Substitutions in a nanobody against PemK

The target was the growth inhibitor PemK from Burkholderiaceae.

Target sequence: MDDGIPEAGEVWWVQLAPTMGAEQSGKRPFLVISPKAVNGVIHRVIGVTISRTNHEWQTEIPLSTLPEPCVAQADQIRSVDIEARNAEFRGHKVTEAELESVREAVRPLIGL

Starting nanobody, numbered sequentially along the chain: QVQLQESGGGLVQAGGSLRLSCAASGTISNILSDGWYRQAPGKQREWVAGIFRSGTTMYADFVKGRFTISRDNAKNTVFLQMNSLKPEDTAVYYCNRGTEDYDFGEGPWGKGTQVTVSS

The predicted pose of the binder on its target:
């Protein structure tokens, strides 16, 4: 936050590389789920993408604090170098309950 | 350019109903979602309900089944049916539209419509 290290529950806009066949060159919202202590040590954050489309999958968690209807995509796990991806914090943070729901949705996807 | 105009607010007694409308003008393609938000004096704007392009709806916990969001694509209009209104529902209600033409959070808001619920 004040030291520029993302905290769990914060939404950061990050520059994602375009994918083949679909061009998405702008910054996209990304929900940080890794703890600040880890983020500050490894200089990368672990998180999930946020989408303005909803497919009614169990891995999609509604978020209530953002300026558009959206879901966190627990199956879209990313490790992001904050500096290399030109990441920007715009002051948005999900609720603690929403963060916990996303973390719980991630657990079975990685065998925990 | 998308422009949004809310209507249907007013003064109602507790237990009453109101139906808000959000008329959108401009292109009707590339719509991702529509949302309703509210802001009471001295408080931050908070989400109330959303409807995605797919038709899937979401509601804030405090709604508890009292409100229903719907969309009429032919009229380019989004509605919020509010039943069993309580004094704590008093706020200015805003609509918002997500489209592919705007980055997340950069799209337009309506000017709002006042809802006042008296005890």
């Amino acid at each position: 936050m004040d030291d520029g290290i993302p905290e769990a529950g914060e939404v950061w806009w990050v520059q994602l590389a375009p994918t083949m066949g679909a061009e998405q060159s702008g910054k996209r919202p990304f929900l940080v789920i890794s703890p600040k202590a880890v983020n500050g040590v490894i200089h990368r954050v672990i998180g999930v993408t946020i989408s303005r489309t909803n497919h009614e999958w169990q891995t999609e968690i509604p978020l209530s604090t953002l300026p558009e209807p959206c879901v966190a995509q627990a199956d879209q796990i990313r490790s992001v170098d904050i500096e290399a991806r030109n990441a920007e914090f715009r002051g948005h943070k999900v609720t603690e309950a929403e963060l916990e729901s996303v973390r719980e949705a991630v657990r079975p996807l990685i065998g925990l | 350019q998308v422009q949004l105009q809310e209507s249907g607010g007013g003064l109602v007694q507790a237990g009453g109903s109101l139906r808000l409308s959000c008329a959108a003008s401009g292109t009707i393609s590339n719509i991702l979602s529509d949302g309703w938000y509210r802001q009471a004096p001295g408080k931050q704007r908070e989400w109330v309900a959303g409807i995605f392009r797919s038709g899937t709806t979401m509601y804030a916990d405090f709604v508890k089944g009292r409100f229903t969001i719907s969309r009429d694509n032919a009229k380019n209009t989004v509605f919020l049916q509010m039943n069993s209104l309580k004094p704590e529902d008093t706020a200015v209600y805003y609509c918002n539209r997500g489209t592919e033409d705007y980055d997340f959070g950069e799209g337009p808001w309506g000017k709002g419509t006042q809802v006042t619920v008296s005890s």

However plausible they seem, the structures and binding effects described here were all computed, and none was measured.

Step 1. The pair p.Ser33Leu/p.Phe52Leu scored far below the starting design, which remained the baseline. The binder's Ser33, in CDR1, had rested against target Pro69, while Phe52, in CDR2, had covered target Arg52, Asn54 and Pro69 through Val71. The variant could not be placed reliably. Losing the broad ring or crowding Pro69 may have spoiled the fit.

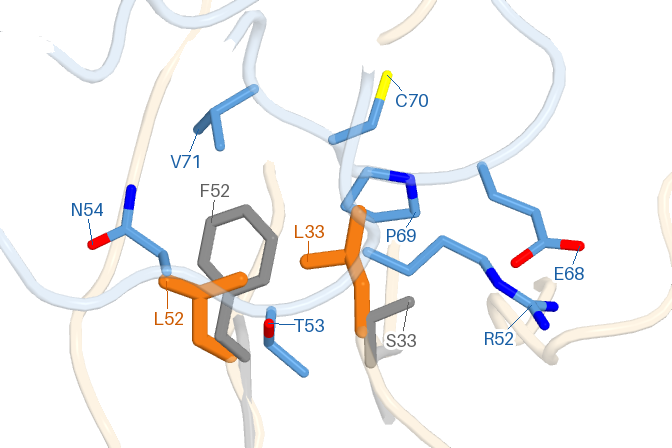
The p.Ser33Leu/p.Phe52Leu variant laid onto the baseline pose near target Arg52 and Pro69, with old side chains gray, new ones orange and target residues blue. In every panel, a dashed line is a polar contact in that particular model; some don't hold up in repeat predictions, and the text doesn't count them.

Step 2. With p.Phe52Ile/p.Ser54Arg/p.Phe104Leu, the design fell far below the baseline and was dropped. The binder's Phe104, in CDR3, had nestled among target residues including Trp13, Pro29, Ile50 and Leu66, whereas Ser54 had only grazed target Asn54. No dependable complex emerged. That largely nonpolar pocket plausibly suited a ring, although Phe52 was lost at the same time.

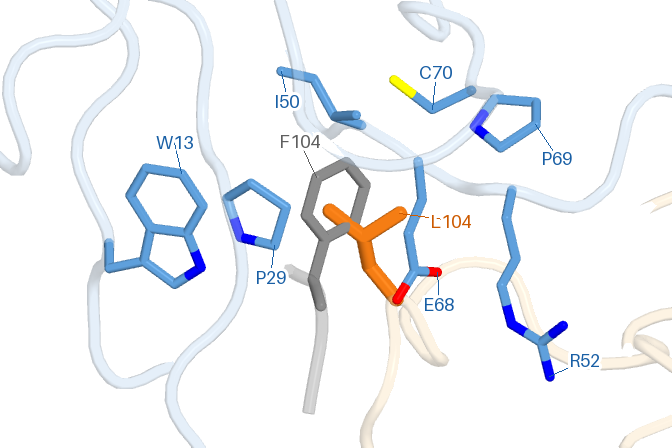
The p.Phe104Leu substitution among target Trp13, Pro29 and Ile50.

Step 3. Next, p.Ser33Val/p.Asp34Leu scored far below the baseline and was set aside. Both CDR1 residues had met target Pro69, Asp34 only faintly. Nonpolar side chains can suit a proline ring, but these may have lacked room; their contacts were unresolved.

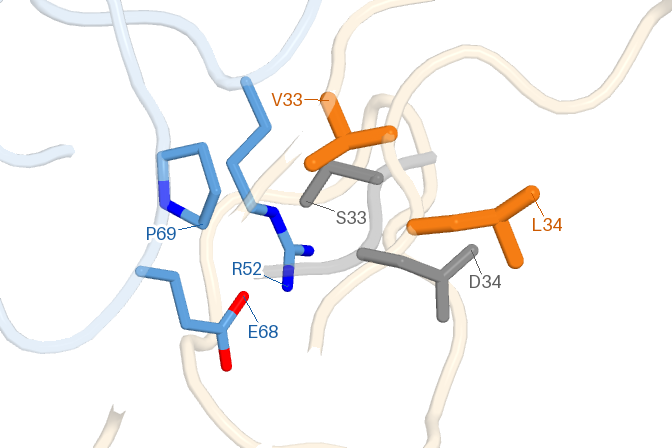
The p.Ser33Val/p.Asp34Leu pair beside target Arg52, Glu68 and Pro69.

Step 4. The substitutions p.Thr56Val/p.Thr99Pro landed far below the baseline, leaving it in place. The binder's Thr56, in CDR2, had hydrogen-bonded to target Glu56, and the backbone of Thr99, in CDR3, to target Arg52. Valine has no hydroxyl and proline constrains the backbone, so either could explain why the variant found no convincing position.

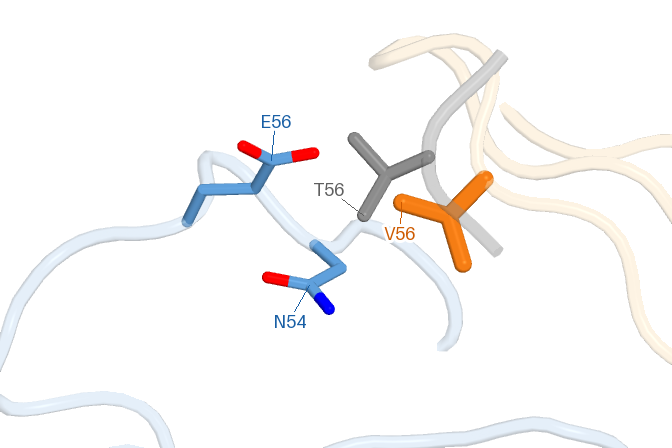
The p.Thr56Val substitution near target Asn54 and Glu56.

Step 5. The combination p.Ser33Ala/p.Ser54Thr/p.Thr56Tyr scored far below the baseline and was discarded. The original residues had touched target Pro69, Asn54 (lightly) and Glu56, respectively. The new binding mode was uncertain. Tyrosine carries its hydroxyl much farther out than threonine, perhaps too far for Glu56, but its effect was not isolated.

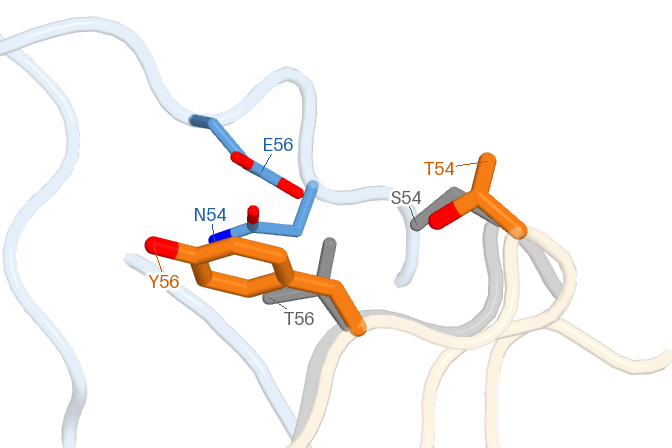
The p.Ser54Thr/p.Thr56Tyr substitutions overlaid on the baseline pose by target Asn54 and Glu56.

Step 6. For p.Thr56Phe/p.Gly98Ala/p.Phe104Tyr, the result was far below the baseline, which stood. In CDR3, Gly98 had just brushed target Arg52 and Glu68. The other substitutions removed the hydroxyl facing target Glu56 and added one to the ring that had filled the Trp13 pocket. Both were plausible costs, though no trustworthy structure was available to check.

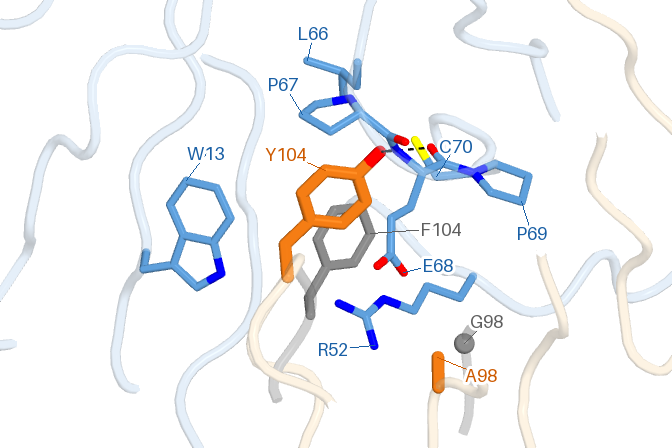
The p.Gly98Ala/p.Phe104Tyr substitutions with target Trp13, Arg52 and Glu68.

Step 7. Introducing p.Leu32Arg/p.Gly35Pro/p.Tyr102Asn put the design far below the baseline, and none was kept. Target Arg52 had lain against binder Leu32 and hydrogen-bonded to the backbone of binder Tyr102; binder Gly35 had skimmed target Pro69. The variant's placement was unclear. Repulsion between arginines or a backbone distorted by proline could have been responsible.

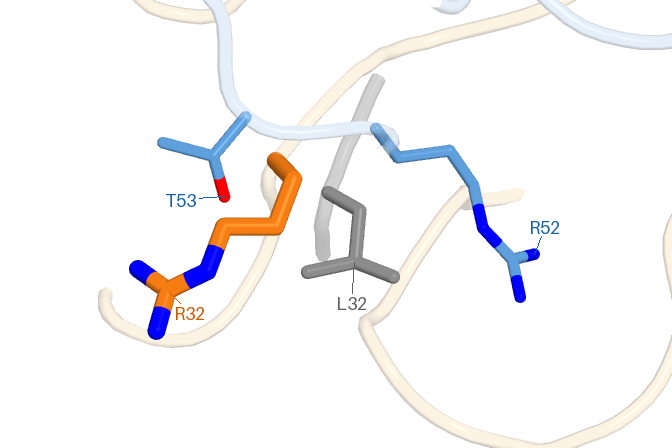
The p.Leu32Arg substitution beside target Arg52 and Thr53.

Step 8. The p.Gly50Asn/p.Phe104Gly variant scored far below the baseline and went no further. The binder's Gly50 had made only marginal contact with target Pro69, while Phe104 had filled the pocket. No reliable arrangement was found. Removing that whole ring seemed the likelier cause, though asparagine may also have crowded Pro69.

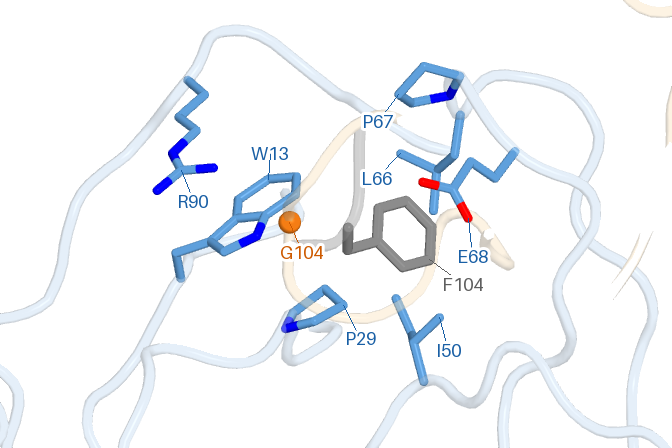
The p.Phe104Gly substitution laid onto the baseline pose near target Trp13, Pro29 and Ile50.

Step 9. Then p.Leu32Glu/p.Gly35Phe/p.Asp103Tyr came in far below the baseline, which was retained. Glutamate might have paired with target Arg52, the neighbor of binder Leu32, but no credible complex supported this. Large rings also replaced binder Gly35, near target Pro69, and Asp103, at the fringe of target Arg52 and Glu68, and may not have fitted.

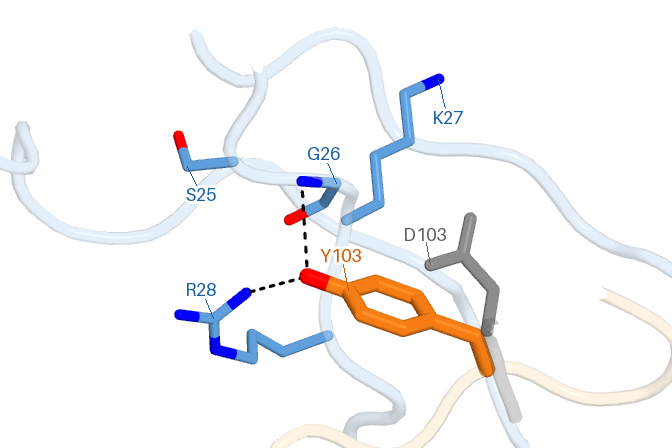
The p.Asp103Tyr substitution with target Ser25 through Arg28.

Step 10. The pair p.Thr56Ser/p.Gly98Ala scored above the baseline and replaced it. The binder's Ser56 stayed against target Glu56, but its hydrogen bond went to target Asn54. Ala98 settled against target Glu68, which glycine had scarcely reached. Elsewhere, binder Leu32 gained contact with target Thr53, and binder Tyr37 lost its bond to the backbone of target Leu66. A small hydroxyl side chain and an added methyl probably refined the fit, and Ala98 alone now seemed unlikely to explain step 6.

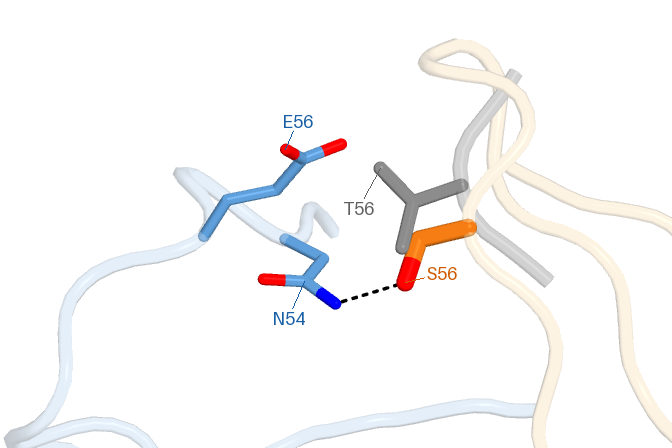
The p.Thr56Ser substitution near target Asn54 and Glu56.

Step 11. Adding p.Asp34Lys/p.Arg53His sent the design far below the new baseline, so neither was kept. The binder's Asp34 and Arg53 had only brushed target Pro69 and Thr53, respectively, and the variant could not be positioned with confidence. Those faint contacts did not explain so large a fall.

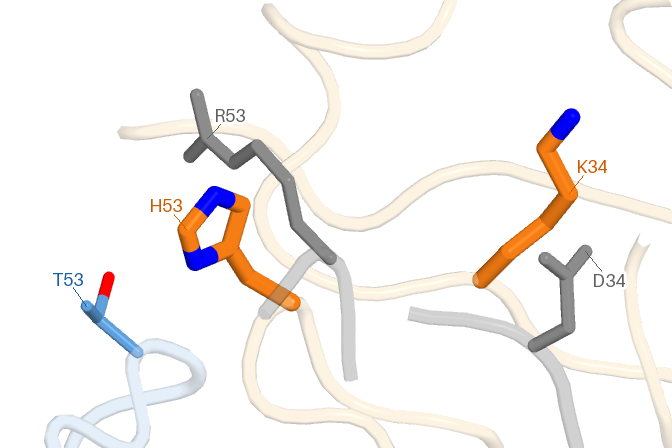
The p.Asp34Lys/p.Arg53His pair with target Thr53.

Step 12. The set p.Leu32Val/p.Thr99Asp/p.Phe104Ala scored far below the baseline and was dropped. All three original residues had contacted target Arg52, with Phe104 also reaching target Trp13 and Pro29. The new interface was unresolved. Alanine would leave the pocket mostly empty, consistent with the earlier losses whenever Phe104 changed.

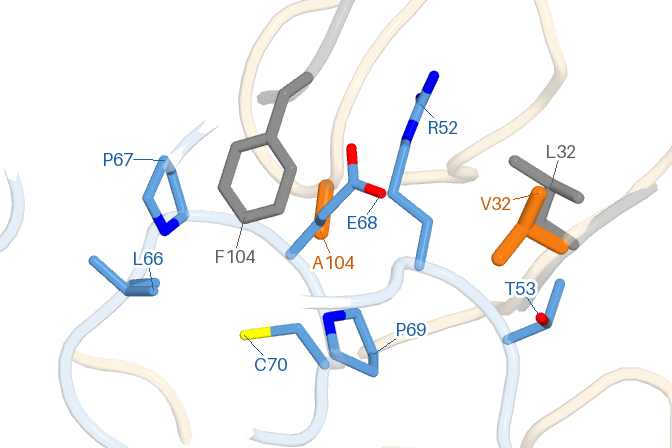
The p.Leu32Val/p.Phe104Ala substitutions overlaid on the baseline pose by target Arg52 and Leu66 through Cys70.

Step 13. With p.Leu32Val/p.Thr99Leu, the design scored above the baseline, and both were carried forward. The binder's Val32 still touched target Arg52 but no longer Thr53, and Leu99 preserved the backbone hydrogen bond to Arg52. No new contact accounted for the gain. Since Val32 was tolerated here, suspicion for step 12 shifted toward Asp99 or Ala104.

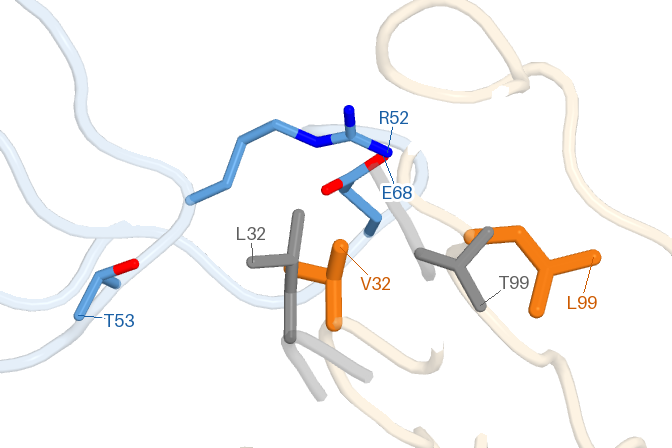
The p.Leu32Val/p.Thr99Leu pair beside target Arg52, Thr53 and Glu68.

Step 14. The p.Ser54Asn/p.Thr57Val/p.Tyr102Val variant rose above the baseline and took its place. Where serine had hardly reached, the binder's longer Asn54 hydrogen-bonded to the backbone of the target's Asn54. Binder Val57 newly grazed target Glu56, Val102 kept the backbone bond to target Arg52, and framework Trp109 regained contact with target Pro67. The added hydrogen bond was a plausible contributor, although it was never tested alone.

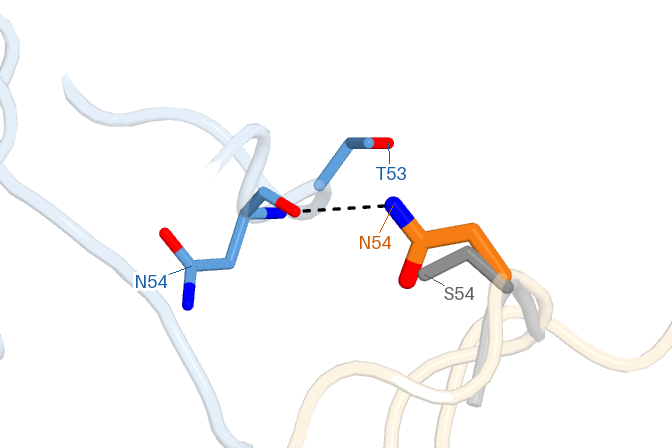
The binder's p.Ser54Asn substitution beside target Thr53 and Asn54.

Step 15. The substitutions p.Ser33Tyr/p.Glu100Gln scored far below the baseline, which held. The binder's Ser33 had sat against target Pro69, and Glu100 had lightly touched target Arg52. No dependable placement emerged. Tyrosine may have been too bulky, though even alanine at 33 had appeared in a losing variant.

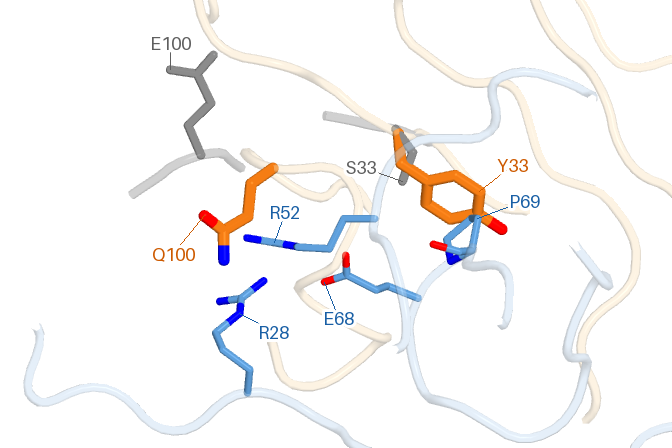
The p.Ser33Tyr/p.Glu100Gln variant laid onto the baseline pose near target Arg52 and Pro69.

Step 16. The pair p.Asp103Asn/p.Gly105Arg scored below the baseline and was not adopted. Binder Asn103 turned a faint contact with target Arg52 into close packing and a hydrogen bond. However, Arg105 lost glycine's backbone bond to target Glu68 and merely grazed Pro67, which binder Trp109 no longer contacted. These losses apparently outweighed the gains, which included bonds from binder Tyr37 and Glu100 to target Pro67 and Arg52, respectively.

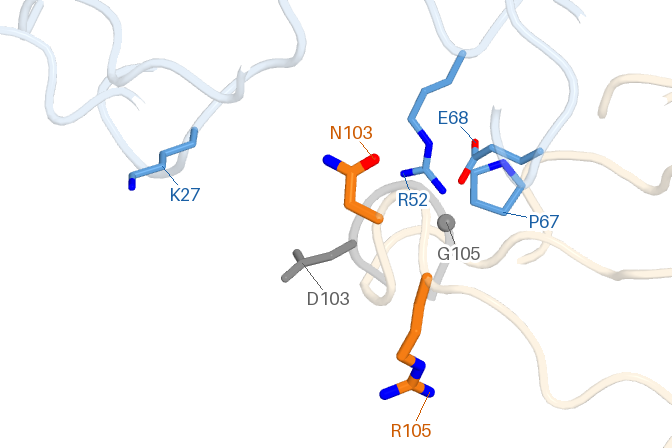
The p.Asp103Asn/p.Gly105Arg pair with target Arg52, Pro67 and Glu68.

The best design came from step 14 and carried p.Leu32Val/p.Ser54Asn/p.Thr56Ser/p.Thr57Val/p.Gly98Ala/p.Thr99Leu/p.Tyr102Val. It scored far above the start, with a confidently predicted interface.

Final sequence: QVQLQESGGGLVQAGGSLRLSCAASGTISNIVSDGWYRQAPGKQREWVAGIFRNGSVMYADFVKGRFTISRDNAKNTVFLQMNSLKPEDTAVYYCNRALEDVDFGEGPWGKGTQVTVSS

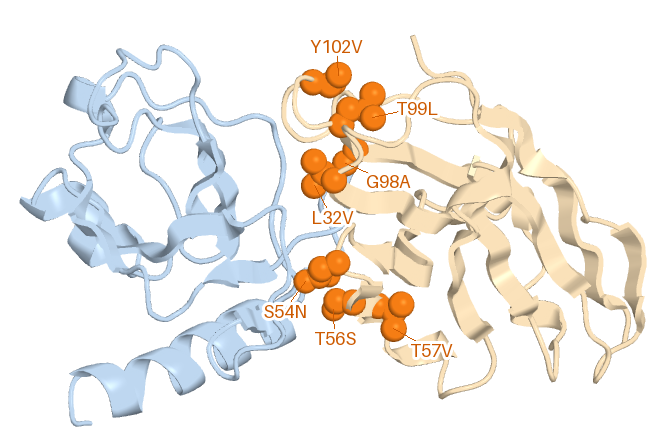
The final complex, with the target pale blue, the binder pale orange and side chains that differ from the start as orange spheres.

Against this target, the predictions favored two aromatic anchors on the binder: Phe104 in the pocket around target Trp13, Pro29 and Ile50, and Phe52 between target Arg52 and Pro69. The target loop from Ser64 to Cys70 was held by the binder's small Ser33, Ala98 and Gly105, together with framework Tyr37, Trp47 and Trp109.

They also favored compact polar side chains at binder positions 54 and 56, bonding to target Asn54 and Glu56, and a modest aliphatic one at 32 beside target Arg52. Binder positions 99 and 102 held that arginine through their backbones and accepted leucine and valine.

The predictions disfavored variants that replaced either phenylalanine or Ser33, added bulk near target Pro69, put valine or a ring at binder position 56, introduced proline at the interface, or gave up Gly105. Because every step combined substitutions, each of these preferences remained an inference.